# Side chain swaps in a minibinder against TerB

The target is the tellurite resistance protein TerB from Myxococcota, or possibly one domain of it.

Target sequence: MLDFPIAELITPEEQVAVARAVAIMASRDNQVSDSERHFVEELMGQMMLLPEERDLVRREFSHPSDLSNVARSVQHREARIFLFYQAVCAALADNKIVDGEMDALLFLAEAFNFRREHATAFIAWVRDTLDLRERGQQLLIEM

Starting binder: DEEEERVIRKIRSFQSEFVHYFRAGDEEGIERLLERIAEAAEENPAIRYFLYYLYYLLYYIYFLN

This is the structural model for those sequences.
């Protein structure tokens, strides 16, 4: 997970909403990949979510809420950027964003009043950073 | 375990207060909060790490933005 200095600039309630949104997106095709489930669990741990909060997030895997409702509950810029970043990272957990995930990301960008060209550039940027990290890890293994 | 959870709840309460004062631009509120966190940190390493992280975060924000 990227060390983004924004994480502590949002409230615990906003952190729960971020985790819920990511879990909802992971659940959209009736199956949650092991990679996406693992991503959400790691995210909850890094944010130190309480047991009851983790239970709320996990319920989205089997009974996903409407993404628009969760997105509407997140109104501060820092929380919106953090949510969008985590959603992109989760979508890339399987190395490819499928059409349904891209639709959800673009929906979030519009709901958060991000310009579409900035959102698509940001998605590309996240993919590039993950690719670079993977290349660096591979070089360390070969060395 | 219950002790770890209690400490985590305290840290999250401090985080909520920090975000509130930070968004309001309430520098005096932040100073008073940091003093309260410092008192709690005297006997708790996890709270002490949180306090140091807040100082680092404030330095990062203040001098880089």
């Amino acid at each position: 997970m990227l060390d983004f200095p924004i994480a502590e600039l949002i409230t615990p309630e906003e952190q729960v909403a971020v985790a819920r949104a990511v879990a909802i997106m992971a659940s959209r095709d009736n199956q949650v990949s092991d990679s996406e489930r693992h991503f959400v669990e790691e995210l909850m741990g890094q944010m130190m979510l309480l047991p009851e909060e983790r239970d709320l997030v996990r319920r989205e895997f089997s009974h996903p809420s409407d993404l628009s409702n969760v997105a509407r509950s997140v109104q501060h810029r820092e929380a919106r950027i953090f949510l969008f970043y985590q959603a992109v990272c989760a979508a890339l957990a399987d190395n490819k964003i499928v059409d349904g995930e891209m639709d959800a990301l673009l929906f979030l960008a519009e709901a958060f009043n991000f310009r579409r060209e900035h959102a698509t550039a940001f998605i590309a940027w996240v993919r590039d950073t993950l690719d670079l990290r993977e290349r660096g890890q591979q070089l360390l293994i070969e060395m | 375990d219950e002790e770890e959870e209690r400490v985590i709840r305290k840290i999250r309460s401090f985080q909520s207060e920090f975000v509130h004062y930070f968004r309001a631009g309430d520098e005096e509120g932040i100073e008073r909060l940091l003093e309260r966190i410092a008192e709690a940190a005297e006997e708790n390493p996890a709270i002490r790490y949180f306090l140091y992280y807040l100082y680092y975060l404030l330095y990062y924000i203040y001098f880089l933005n």

Every structure and effect on binding here is computed rather than measured, so take each as an informed guess.

## The polar side chains of helix 1

Applied to this binder, R9→E is predicted to be detrimental to binding. In the starting design, our current lead, R9 lies against target L50 and forms a salt bridge with target E52. With glutamate there, the binder cannot be placed on the target with confidence. I suspect the charge reversal, which would set one carboxylate beside another.

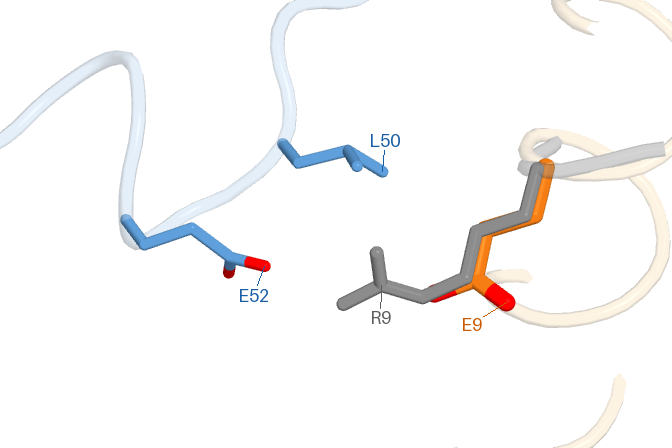
Binder R9→E beside target L50 and E52, with the old side chain in gray, the new one in orange and the target's residues in blue. Only one of the repeated predictions is pictured each time, with dashes for its possible hydrogen bonds; only those that persist from model to model count as bonds in the text.

The binder bearing R23→Q is expected to hold the target less well than the current lead. R23 hydrogen bonds to the backbone of target L9, pairs with target E14, and both rests on and hydrogen bonds to target H76. The variant has no reliable pose. Glutamine can still donate hydrogen bonds, but presumably lacks the reach and charge this site calls for.

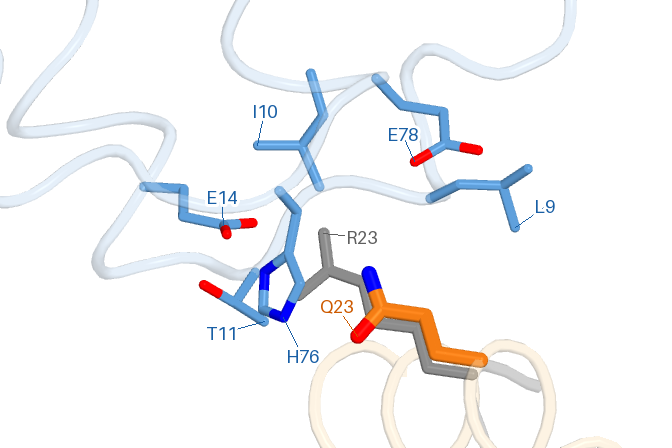
Binder R23→Q among target L9, I10, T11, E14, H76 and E78.

My read on Q15→A is a probable loss in predicted affinity. Binder Q15 hydrogen bonds to the backbone of target I10 and leans on target P12. A methyl group cannot make that bond and offers little surface for packing, which may be why no convincing complex emerges.

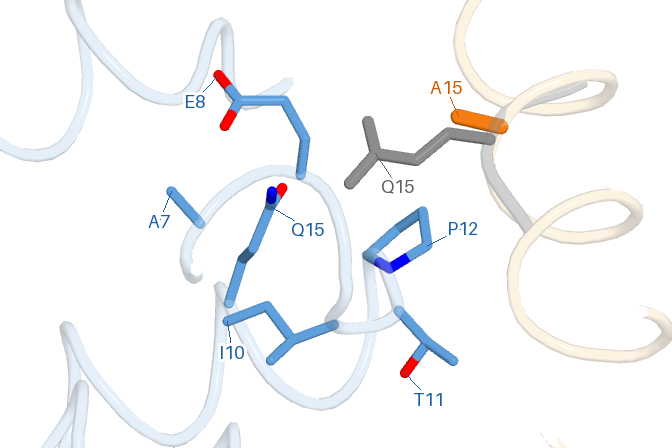
Binder Q15→A near target E8, I10 and P12.

R12→L is predicted to weaken binding. Binder R12 is a busy residue: it lies against target P12, L49 and L50, hydrogen bonds to the backbone of target M47 and M48, and forms a salt bridge with target E53. Leucine leaves the binder's placement uncertain, suggesting that hydrocarbon alone cannot replace the guanidinium group and its polar partners.

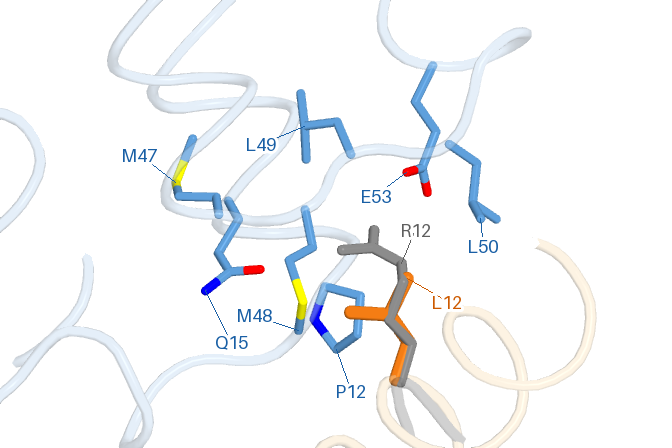
Binder R12→L, laid onto the earlier design's pose, with target P12, M47 to L50 and E53.

With R12→D, the modelled binder also sticks worse than the current lead, again without a trustworthy pose. Aspartate is polar, but it cannot donate to backbone carbonyls as arginine does, and it would bring negative charge toward target E53. I infer that this site favors a long, positively charged donor.

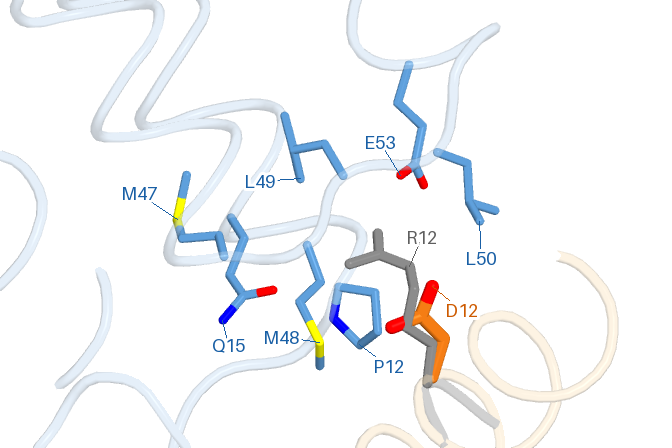
Binder R12→D, superimposed on the earlier design's pose, with target P12, M47 to L50 and E53.

## Along the target's P5 to P12 stretch

For Q15→I, the prediction is probably no real difference. Isoleucine gives up the bond to target I10 and the contact with target P12, settling against target E8 instead. Elsewhere, binder R12 gains a hydrogen bond to the target's own Q15 and binder L57 reaches target I6, while binder Y60 leaves target P5. The gains and losses seem to cancel, and the swap is not kept.

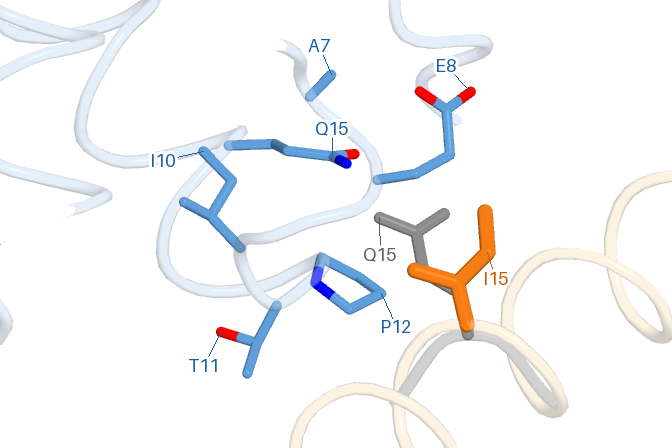
Binder Q15→I near target E8, I10, P12 and Q15.

On helix 3, L57→V is predicted to be neutral for binding. Leucine lies against target P5 and L9, whereas the shorter valine only grazes target E8 and L9. Binder Q15 loses its contact with target P12 and binder Y53 its hydrogen bond to target E8, while binder R12 gains the bond to target Q15. Leucine's full bulk appears dispensable, but the starting design remains the current lead.

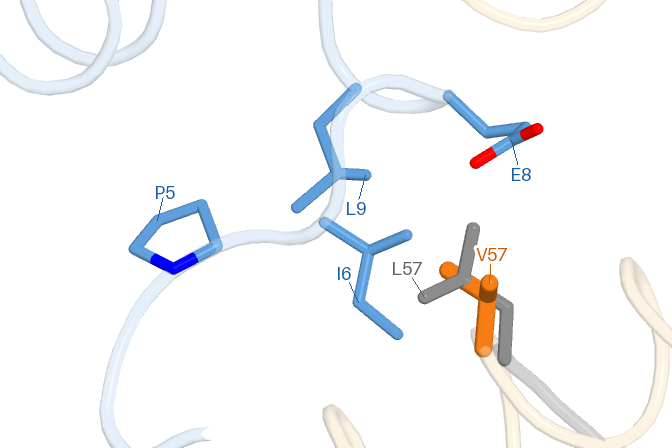
Binder L57→V facing target P5, I6, E8 and L9.

The binder bearing Q15→L is predicted to stick better than the current lead, and takes its place. Leucine sacrifices the backbone bond to target I10 but stays against target P12, and binder R12 picks up its bond to target Q15. That bond also appears in the two neutral variants, so it is unlikely to be the whole explanation. My inference is that leucine offers the proline ring a nonpolar surface that alanine is too short, and isoleucine less suitably shaped, to provide.

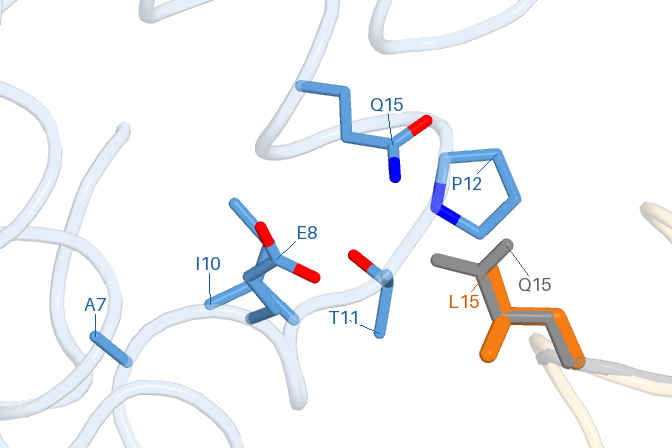
Binder Q15→L alongside target E8, I10, P12 and Q15.

I read R12→L/Y53→H as a large loss in predicted affinity. The swaps remove the arginine's polar links to target Q15, M47, M48 and E53, along with the tyrosine that hydrogen bonds to target E8, and no dependable pose remains. R12→L was already unfavorable alone, so it probably contributes, but I cannot separate out the histidine's share.

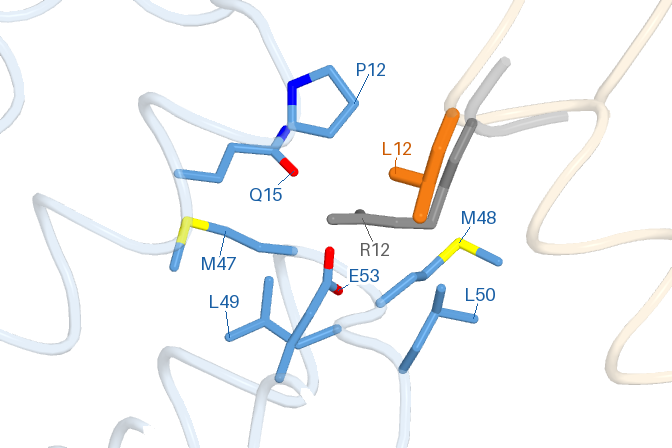
Binder R12→L from the paired swap, laid onto the earlier design's pose, with target Q15, M47 to L50 and E53.

Applied to the current lead, Y53→K is predicted to benefit binding, and it is carried forward. The tyrosine's hydrogen bond to target E8 becomes a salt bridge, and a flexible, positive side chain plausibly suits that carboxylate better. The surroundings shift too: binder L15 and L54 close in on target E8 and binder L57 meets target F4, while binder F18 and Y60 lose their packing against target L9 and P5, respectively.

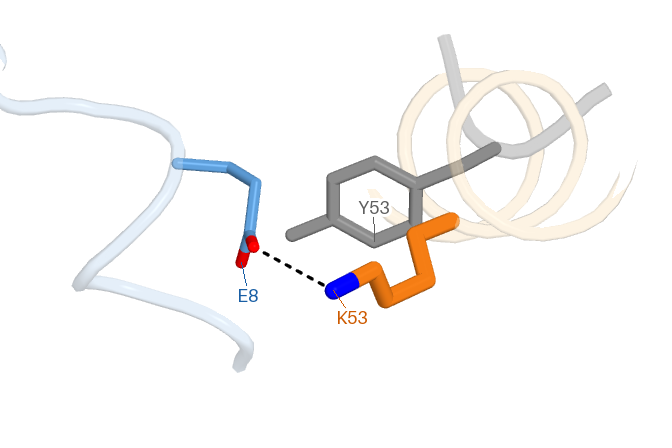
Binder Y53→K opposite target E8.

## The nonpolar surfaces around target L9 and L50

The variant carrying R9→V/F18→P is expected to bind far worse than the current lead, and its position on the target is unresolved. Valine cannot reproduce the salt bridge from binder R9 to target E52. Binder F18 only brushes target E8, but a proline within helix 1 removes a backbone hydrogen bond and could distort the helix. Either swap, or both, might be responsible.

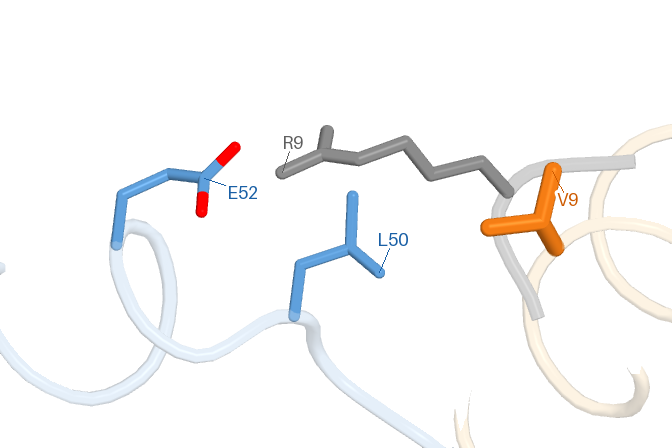
Binder R9→V from the paired swap, beside target L50 and E52.

V19→A reads as a large drop in predicted affinity. Binder V19 nestles against target L9, I10 and T11, and with alanine there is no convincing docked arrangement. That is a steep price for two methyl groups, so I suspect valine fills a snug space on which the surrounding contacts depend.

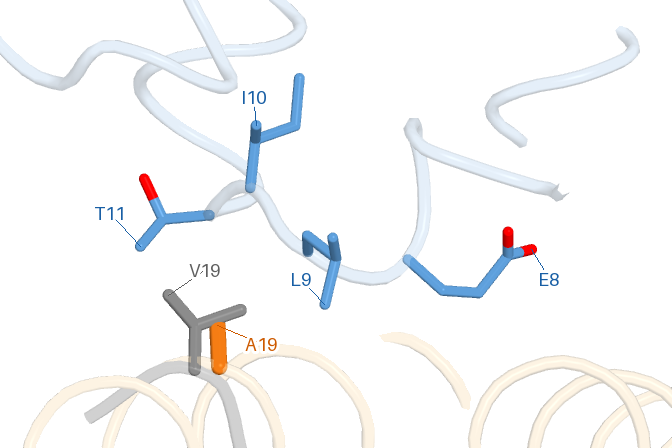
Binder V19→A against target E8, L9, I10 and T11.

I61→S is predicted to help binding, and it joins the current lead. Binder I61 packed against target L9 at the start, but by now it only skims that residue. Serine makes no persistent contact with the target, and binder L57 loses touch with target F4. The contacts do not explain this gain.

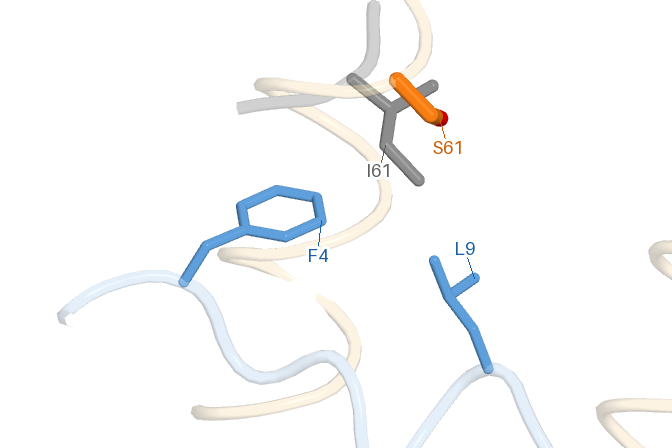
Binder I61→S near target F4 and L9.

The binder bearing I8→L is modelled as sticking about as well as the current lead. Isoleucine touches target M48 and L50; leucine keeps only M48, while binder R12 adds packing against target E53. Either isomer seems adequate on this nonpolar patch, and I8 stays.

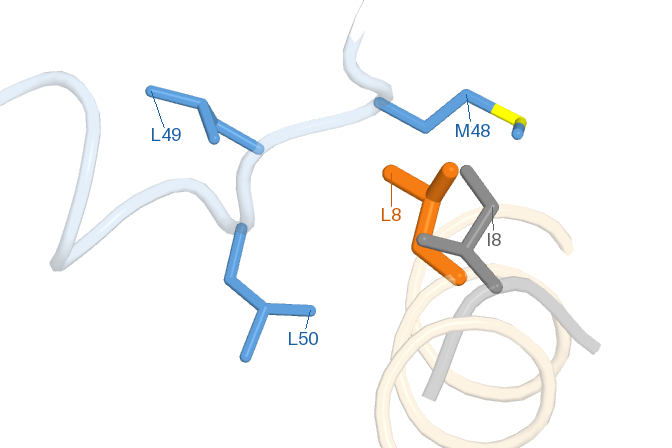
Binder I8→L beside target M48, L49 and L50.

## Around target E8 and H76

My read on R48→E/L57→T is a probable gain in computed affinity, and both swaps are kept. Binder position 48 has no lasting target contact as either residue. Threonine at 57 retains leucine's contacts with target E8 and L9 but releases target P5, against which binder Y60 settles again. The gain could come from that repacking or from an indirect effect of the charge reversal; neither swap is tested alone.

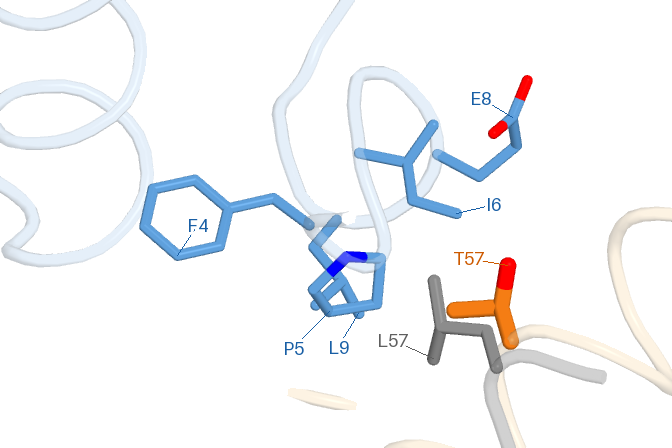
Binder L57→T from the paired swap, facing target F4, P5, I6, E8 and L9.

Applied to this new lead, L15→A is predicted to harm binding. Leucine now rests on target E8 and P12, whereas alanine makes no steady contact, and binder R12 loses its bond to target Q15. As with the earlier alanine here, the likely trouble is a side chain too short to reach the target.

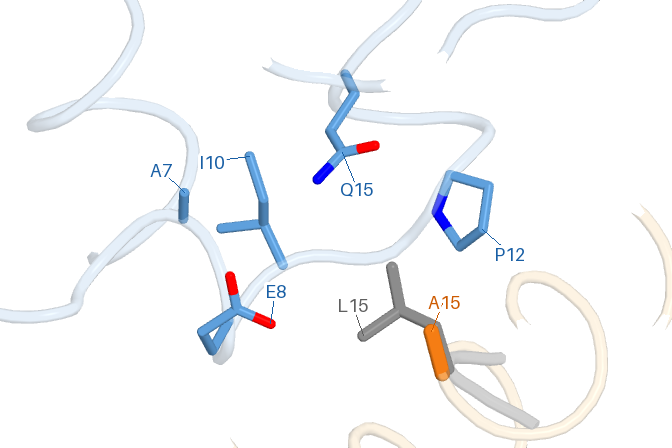
Binder L15→A near target E8, P12 and Q15.

The binder bearing R23→N is expected to grip the target far less well than the current lead. The salt bridge to target E14 and the hydrogen bonds to target L9 and H76 disappear, leaving only a glancing contact with H76. Taken with the glutamine variant, this suggests that a shorter, neutral amide cannot stand in for arginine here.

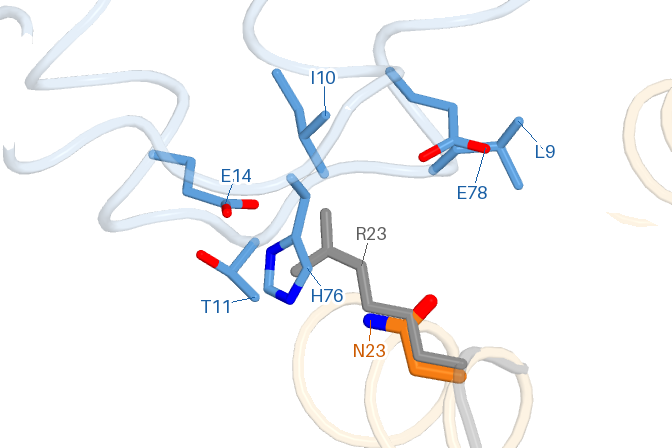
Binder R23→N among target L9, I10, T11, E14, H76 and E78.

## The whole interface

The best design carries Q15→L/R48→E/Y53→K/L57→T/I61→S. It is predicted to bind far better than the starting binder, and its interface is modelled with confidence.

Final binder: DEEEERVIRKIRSFLSEFVHYFRAGDEEGIERLLERIAEAAEENPAIEYFLYKLYYTLYYSYFLN

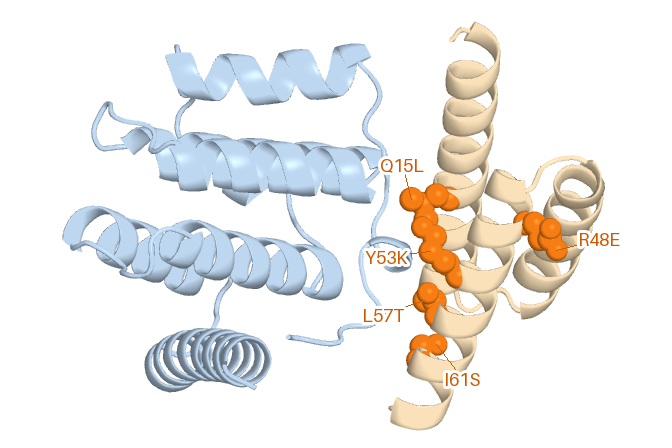
The final complex, with the target in pale blue, the binder in pale orange and the side chains that differ from the start as orange spheres.

The predictions favor a binder that meets this target's glutamates with long, positive side chains: R9 for target E52, R12 for target E53, R23 for target E14 and K53 for target E8. Binder R12 and R23 also hydrogen bond to the target's backbone, so their value probably goes beyond charge.

Between those arginines, the predictions favor well-fitted nonpolar residues, with leucine at binder position 15 against target E8 and P12, and valine at 19 against target L9 to T11. There is more latitude elsewhere on the binder: position 8 accepts leucine or isoleucine, 57 tolerates smaller branched residues, and 61 does better as serine without a steady contact.

The changes to avoid, on these predictions, are acids at binder positions 9 and 12, shorter neutral replacements for R12 or R23, and alanine at 15 or 19. Proline within helix 1 is also a poor bet, though that advice rests on general chemistry and a variant that changed two residues at once.